# Reading an antibody interface on sporulation protein YabP

The target is sporulation protein YabP from Lachnospiraceae: MEEQRQRAKPHKVMLDKRAHAMISGVQEVVSFDEKEVILETEQGTLTIKGEDLKVSRLTVEQGEVDIGGRMDSFVYSESRGRKAQGESFLGRLFK

The starting binder is an antibody Fv: VH: EVQLQQSGAELVRPGASVKLSCTTSGFPIKKYNIHWVKQRPEQGLEWIGRLITRIDEAKYDPKFQGKATITVDTSSNTAYLHLSSLTSEDTAVYYCDGFRFLGMVDYWGPGTSVTVSS VL: DIVMTQSPSSLTVTTGEKVTMTCKSSQSLDNSFEGIDLLTWYQQKPGQSPKLLIYWASRRASGVPDRFTGSGSGTDFTLSISGVQAEDLAVYYCQNYLGSPWTFGAGTKLELK

This is the structural model for those sequences.
Amino acid sequence: MEEQRQRAKPHKVMLDKRAHAMISGVQEVVSFDEKEVILETEQGTLTIKGEDLKVSRLTVEQGEVDIGGRMDSFVYSESRGRKAQGESFLGRLFK
Amino acid sequence: EVQLQQSGAELVRPGASVKLSCTTSGFPIKKYNIHWVKQRPEQGLEWIGRLITRIDEAKYDPKFQGKATITVDTSSNTAYLHLSSLTSEDTAVYYCDGFRFLGMVDYWGPGTSVTVSS
Amino acid sequence: DIVMTQSPSSLTVTTGEKVTMTCKSSQSLDNSFEGIDLLTWYQQKPGQSPKLLIYWASRRASGVPDRFTGSGSGTDFTLSISGVQAEDLAVYYCQNYLGSPWTFGAGTKLELK
Repeated sequence: MEEQRQRAKPHKVMLDKRAHAMISGVQEVVSFDEKEVILETEQGTLTIKGEDLKVSRLTVEQGEVDIGGRMDSFVYSESRGRKAQGESFLGRLFK
Repeated sequence: EVQLQQSGAELVRPGASVKLSCTTSGFPIKKYNIHWVKQRPEQGLEWIGRLITRIDEAKYDPKFQGKATITVDTSSNTAYLHLSSLTSEDTAVYYCDGFRFLGMVDYWGPGTSVTVSS
Repeated sequence: DIVMTQSPSSLTVTTGEKVTMTCKSSQSLDNSFEGIDLLTWYQQKPGQSPKLLIYWASRRASGVPDRFTGSGSGTDFTLSISGVQAEDLAVYYCQNYLGSPWTFGAGTKLELK
């Protein structure tokens, strides 16, 4: 029985015409403005860059966010500590 | 209880630099975004910039580009405002404001007075 | 840049009166999610740090008395205080939260007779 651990919504992004994104598995809206939306997800911190970005729907209890505008990039990072650790490891071992 | 603590008053000469600090207690600073706000004597509030502490990203009002630099040290729960090439126009109280967008909770520090005088 | 214009610059009233002040933005603050306008109101009492009163144009922050009411949408916003009390002596600022820079209005000073 995996019931309790599967109550969290899986993280998914559906992007239509680079103009509308429907995003699930969102734990927090960290920040947004017309050029940048930052979300905390179960898969890490998602940074979305673009133009004229607007959050068109936010369902806090279900962890769903819809974003409109022109979307240029979707970039995931780990928590700051994990990202710094990972970068340091790779940078030192293979350079 | 969430509280922001700010460094003490500064009396500095024109042309110098100053680095102001804002420390959270009760919560990790990375749980909050940080605004920095300037208030000159007898004047209103001016937004300097904000820091997204989780990804260490700052954005500034164009008026403060080159004047202000906002940084964070999450291990010490401290955000910093560095002001360079100080003039009399920089004499003000500088506030940090910790906020979270969802739920719109914010906490203001007590402010740091900076006086630029020869 | 979004310009925030507050009016009037000051008000003098007696306790118990209703006070209304306005904030106008140079462009719409409607972010379109659930009819939310990204405007905040702050109160700054003499000698104190600012305090959040109203967010998303109309939502009272925790601990803010019911006599404070935010309203408006798009470019035109209003802060009303029903039954002003002596403790309401302050400067009230609006701030755009839609786009960088997150500019403040010049403030409305509330004075009591």

The site consists mostly of strands, spanning target Gln27 to Glu40 and Leu53 to Val60. It offers acidic residues, including Glu28, Asp33, Glu34 and Glu40, alongside hydrophobic ones such as Val29, Phe32, Val55 and Leu58. At the start, basic VH residues pair with several of the acids, while VH Phe101, VH Leu102 and the CDR-L1 loop of VL cover hydrophobic surface.

Numbering runs sequentially along each chain. Every structure and every effect on binding here is computed rather than measured, reflecting how favorably a predicted interface is judged. Each variant is built on the working design, the best one so far, and compared with it.

## The VL loops

The VL S32F + VL E34P + VL L98Y form of the binder is predicted to grip the target far more tightly than the starting design. VL Ser32 only grazes target Val55 and Ser56. Phenylalanine instead lies against target Phe32, Asp33, Val37, Leu53, Lys54 and Val55, and forms a main-chain hydrogen bond with that valine. VL Pro34 settles against target Val55 and Ser56, where glutamate made little contact, and VL Tyr98 adds a hydrogen bond to target Glu34 that a leucine side chain cannot make.

The binder also shifts, trading some salt bridges for new links, including VH Lys31 to target Glu40 and VH Arg100 to the backbone of target Gln27. Better hydrophobic burial plausibly helps, but this variant cannot divide the credit. All three mutations enter the working design.

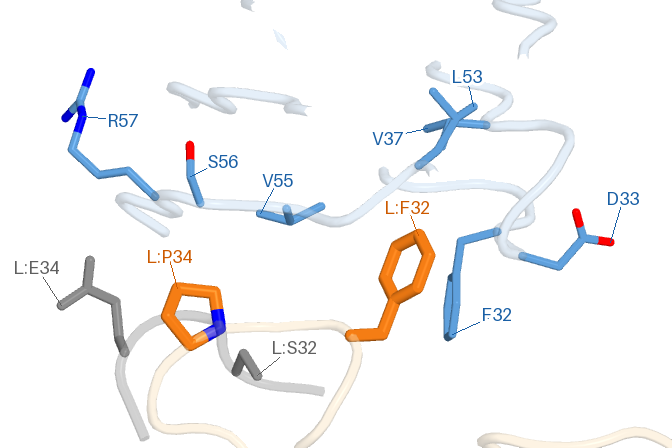
VL S32F and VL E34P near target Phe32, Val37, Val55 and Ser56, with the old binder laid onto the new pose, old side chains gray, new ones orange and target residues blue. Throughout, dashed lines are the polar contacts of just the one model drawn; the text goes by what most predictions agree on, which may be fewer bonds.

## CDR-H3 and CDR-L1 around the hydrophobic patch

VH R54E + VH L102I + VL F33L likely makes the Fv a far looser binder than the working design, by prediction. VH Arg54 forms a salt bridge with target Glu40, whereas glutamate puts like charges together. VH Leu102 touches target Glu28, Val29, Leu58 and Val60, but isoleucine keeps only Val29. Leucine at VL 33 gives up the ring's contact with target Phe32. Repulsion and poorer packing may both contribute, despite new bonds to target Arg80. The mutations are dropped.

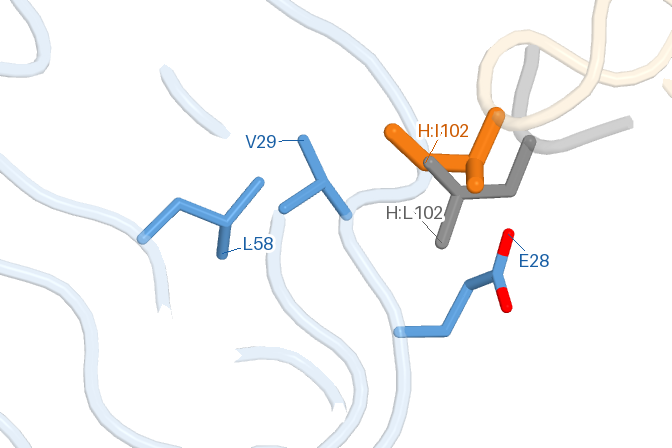
VH L102I beside target Glu28, Val29 and Leu58, with the old binder laid onto the new pose.

The VL F32M variant is predicted to bind the target worse. Methionine keeps the main-chain bond to target Val55 and still meets target Phe32 and Asp33, but loses the packing against target Val37, Leu53, Lys54 and Val55. This isolated change suggests that hydrophobicity alone is insufficient and the ring's shape matters. VL Phe32 stays.

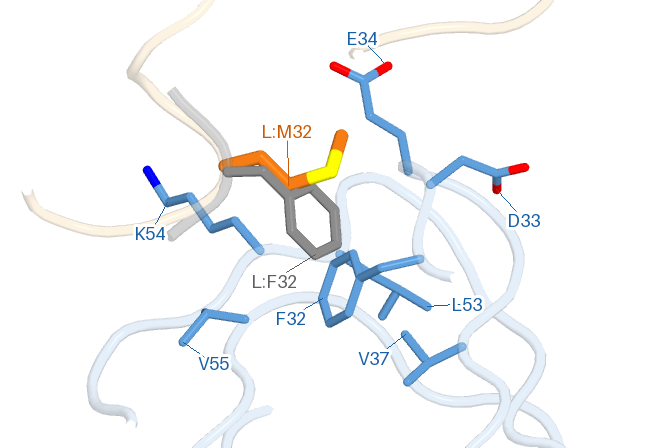
VL F32M among target Phe32, Asp33, Val37, Leu53 and Val55.

In silico, the affinity of VH F101Y + VH G103F + VL F32I declines relative to the working design. VH Tyr101 gains a hydrogen bond to the backbone of target Phe32 but loses phenylalanine's backbone bond to target Glu28. VH Gly103 skims target Val60, and its bulky replacement finds no lasting partner. VL Ile32, like methionine, misses target Val37 and Leu53, which may explain part of the decline. None is kept.

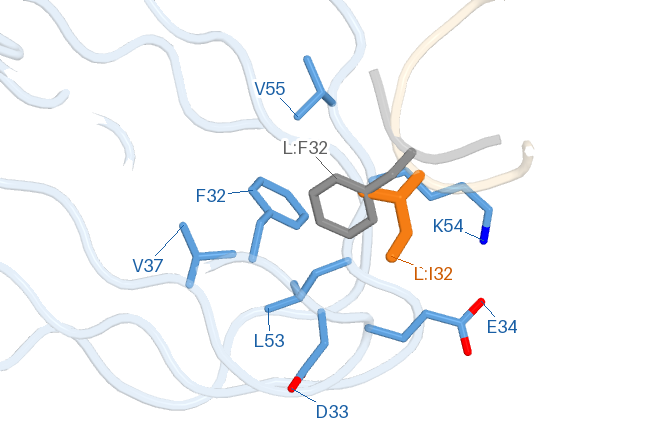
VL F32I with target Phe32, Glu34, Val37 and Leu53.

With VH N33M + VH R100K + VL F32Y included, the binder is expected to fall far short of the working design. Methionine removes the hydrogen bond from VH Asn33 to the backbone of target Val30. Lysine preserves the charge of VH Arg100 but loses its bonds to target Gln27 and Glu40. VL Tyr32 bonds to the backbone of target Glu34 and leaves target Val37 and Leu53. With several interactions gone together, no single cause stands out, and the variant is set aside.

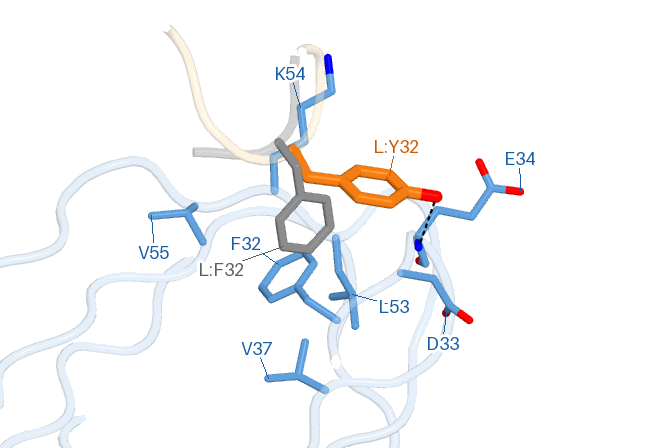
VL F32Y near target Asp33, Glu34, Val37 and Val55.

The VL L38H form is modelled as gripping the target far less tightly. Both leucine and histidine rest against target Phe32, so the local contacts do not explain the drop. A polar ring may suit that aromatic neighbor poorly. The binder also moves, separating VH Lys31 from target Glu40 and VH Arg100 from target Gln27. Leucine is retained.

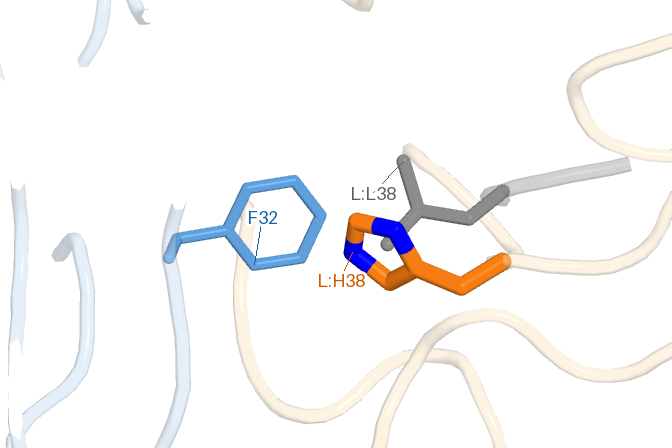
VL L38H beside target Phe32.

VH D56E + VH K59D + VH F101W likely yields a much looser binder, as computed. Beforehand, VH Asp56 has no persistent contact, VH Lys59 pairs with target Asp33, and VH Phe101 lies against target Val29 and Phe32. The variant cannot be placed reliably on the target, so its contacts are unknown. Charge reversal and an oversized ring are only possible explanations. The working design stands.

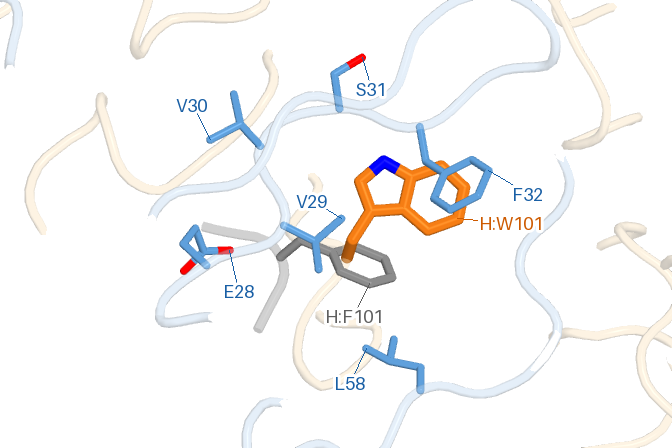
VH F101W with target Glu28, Val29, Phe32 and Leu58.

The VH V105L variant probably binds far worse, according to the prediction. Neither residue makes sustained contact with the target, leaving the result unexplained by contacts. Valine might support the shape of CDR-H3, and it remains in place.

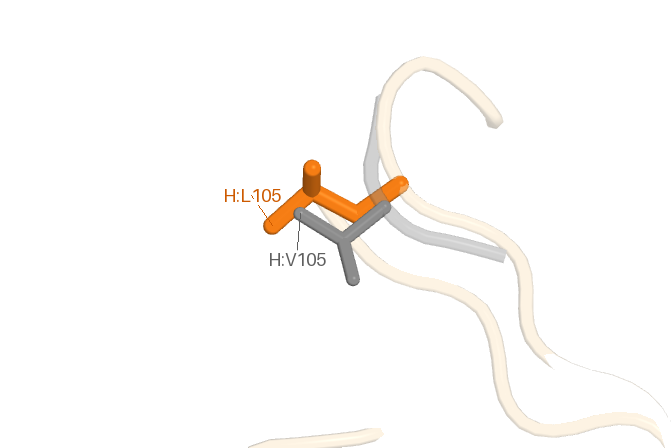
VH V105L, with the old binder laid onto the new pose and no target residue close enough to draw.

The computed affinity of VL P34D declines steeply relative to the working design. Proline sits against target Val55 and Ser56, while aspartate only brushes them. The binder shifts, and both VH Lys31 and VH Arg100 lose their salt bridges to target Glu40. Proline's rigid ring may provide packing while also holding CDR-L1 in shape. It is kept.

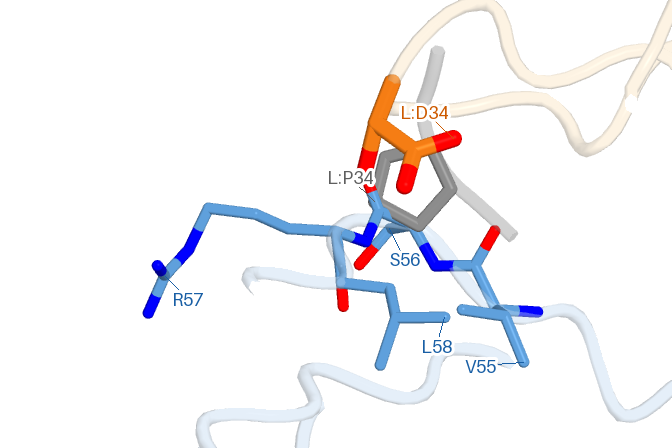
VL P34D near target Val55, Ser56 and Arg57, with the old binder laid onto the new pose.

As long as VH F101H is included, the binder is expected to underperform the working design. Phenylalanine covers target Val29 and Phe32 and makes a backbone hydrogen bond to target Glu28, whereas histidine holds no stable contact. The patch seems to prefer a nonpolar ring. Salt bridges gained elsewhere do not compensate, and the mutation is discarded.

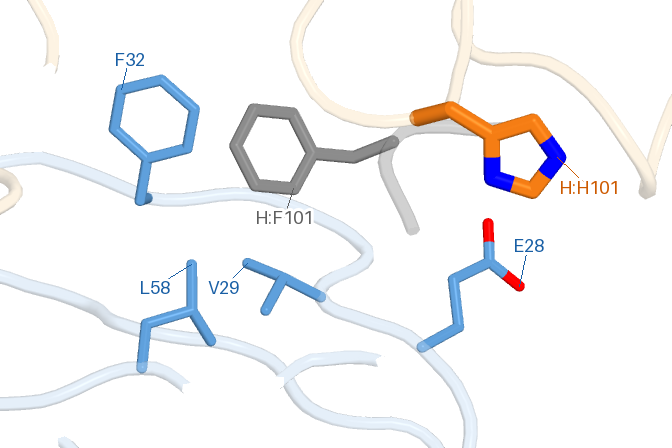
VH F101H near target Glu28, Val29 and Phe32.

The VH L102Y form is predicted to hold the target much less tightly. Tyrosine touches the same target residues as leucine, namely Glu28, Val29, Leu58 and Val60, but the backbone bond to Glu28 disappears. Nearby VH Arg100 also loses its hold on target Gln27 and Glu28. The extra bulk may displace the loop, so keeping the same neighbors need not mean keeping the same fit. Leucine stays.

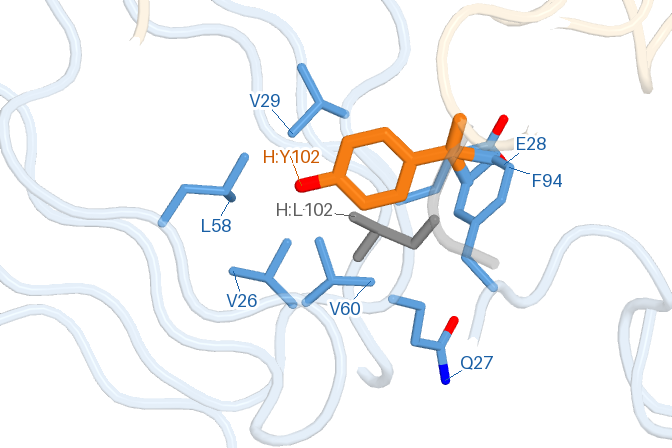
VH L102Y among target Glu28, Val29, Leu58 and Val60.

## The rim and the polar contacts

VL N31Y + VL P34K + VL Y98L is predicted to make the Fv a far looser binder. VL Tyr31 makes fuller contact with target Lys54 than asparagine does. However, VL Lys34 loses proline's packing against target Val55 and Ser56, and restoring VL Leu98 removes the hydrogen bond to target Glu34. The result is consistent with a need for proline, though any of the three could contribute. None carries forward.

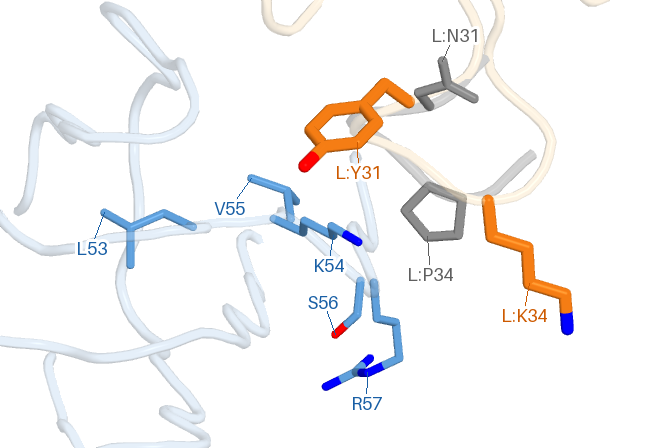
VL N31Y and VL P34K along target Lys54, Val55 and Ser56.

The VH R50K + VH R100T + VL F32Y variant probably binds worse, as modelled. VH Lys50 loses arginine's hydrogen bond to target Ser31, and the short VH Thr100 gives up the bonds to target Gln27 and Glu40. VL Tyr32 again bonds to target Glu34 and misses target Val37 and Leu53, perhaps because its hydroxyl favors polar surroundings. These new hydrogen bonds do not rescue the combination, and the working design is unchanged.

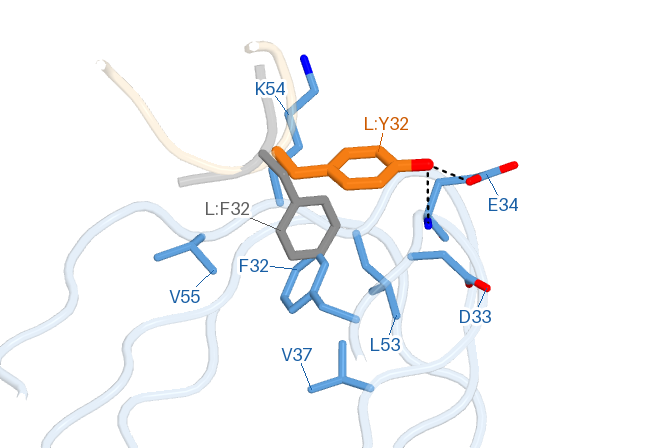
VL F32Y beside target Phe32, Glu34, Val37 and Leu53.

In silico, the predicted affinity of VL N31G improves over the working design. Asparagine and glycine both make only glancing contact with target Lys54, but VL Pro34 now also rests against target Arg57. Direct contacts at the mutated position explain little. Glycine's small size or backbone freedom may let CDR-L1 settle more comfortably. The mutation joins the working design.

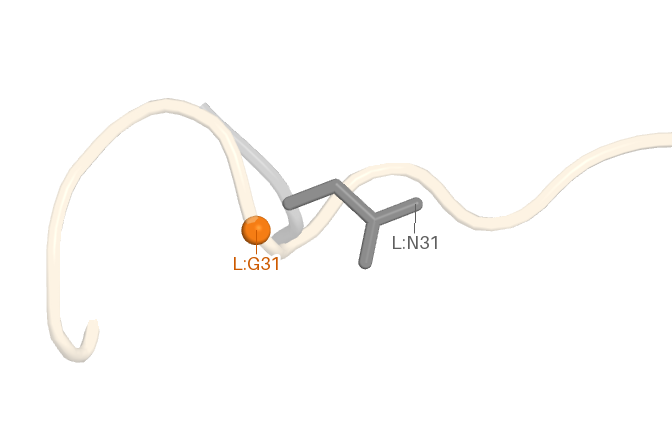
VL N31G, with no target residue close enough to draw.

With VH K30R included, the binder is expected to track the new working design closely. Lysine has no regular target partner, and arginine only skims target Ser79 and Arg80. A swap that preserves charge at the periphery apparently changes little, so lysine remains.

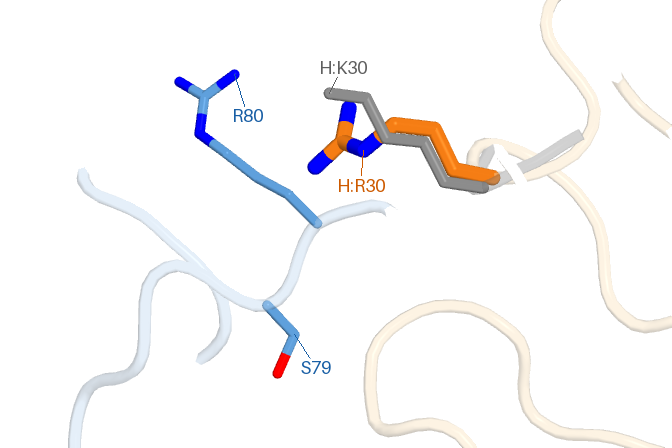
VH K30R near target Ser79 and Arg80, with the old binder laid onto the new pose.

The VH F101Q + VL P34Q + VL Y98L form is predicted to grip the target far less tightly. VH Gln101 makes hydrogen bonds to target Ser31 and the backbone of target Phe32, but loses phenylalanine's contacts with target Glu28 and Val29. VL Gln34 abandons the stretch from target Val55 to Arg57 that proline covers, and VL Leu98 lacks tyrosine's bond to target Glu34. The new polar contacts seem a poor exchange for these losses, and the variant is dropped.

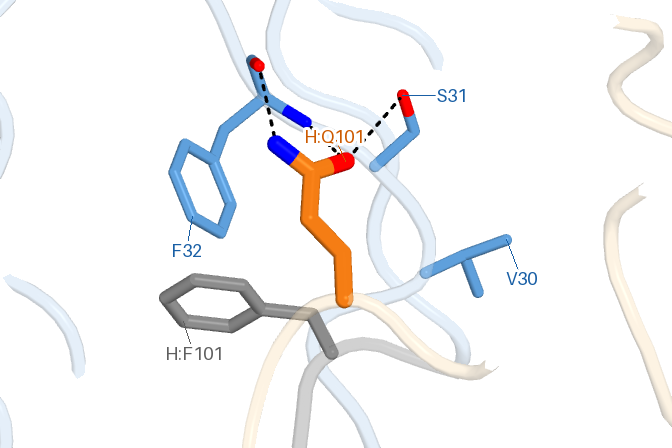
VH F101Q beside target Val30, Ser31 and Phe32, with the old binder laid onto the new pose.

## The whole interface

The best design overall carries VL N31G + VL S32F + VL E34P + VL L98Y, with VH unchanged. Its interface is confidently modelled, and it is predicted to bind far better than the start.

Its sequence is: VH: EVQLQQSGAELVRPGASVKLSCTTSGFPIKKYNIHWVKQRPEQGLEWIGRLITRIDEAKYDPKFQGKATITVDTSSNTAYLHLSSLTSEDTAVYYCDGFRFLGMVDYWGPGTSVTVSS VL: DIVMTQSPSSLTVTTGEKVTMTCKSSQSLDGFFPGIDLLTWYQQKPGQSPKLLIYWASRRASGVPDRFTGSGSGTDFTLSISGVQAEDLAVYYCQNYYGSPWTFGAGTKLELK

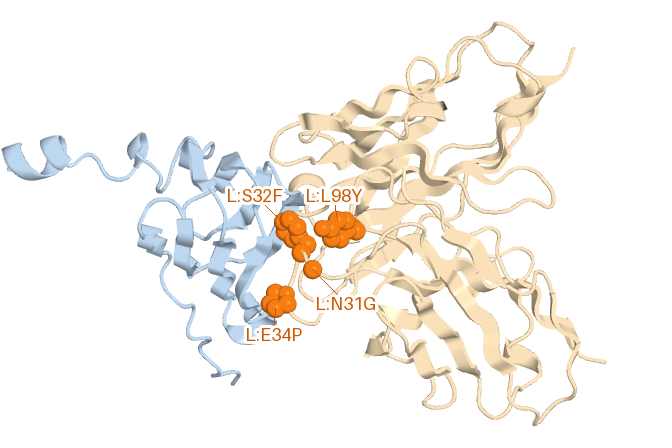
The final complex, with the target pale blue, the binder pale orange and side chains that differ from the start as orange spheres.

The predictions favor closely fitted nonpolar side chains over the target's hydrophobic patch. Single mutations support phenylalanine at VL 32 and VH 101, leucine at VL 38 and VH 102, and proline at VL 34. They also favor glycine at VL 31 and valine at VH 105, possibly for loop shape.

Around that core, the favored design meets target Glu40 with VH Lys31, Arg54 and Arg100, and target Asp33 with VH Lys59. VH Asn33, VH Arg50 and VL Tyr98 supply hydrogen bonds, and VL Phe33 adds packing, although none of these residues is tested alone.

The predictions argue against polar replacements in the core, extra bulk at VH 102 and, less certainly, acidic residues facing the target's acids. They favor a binder that covers the hydrophobic patch while keeping CDR-H3 bonded to target Gln27, Glu28 and Glu40.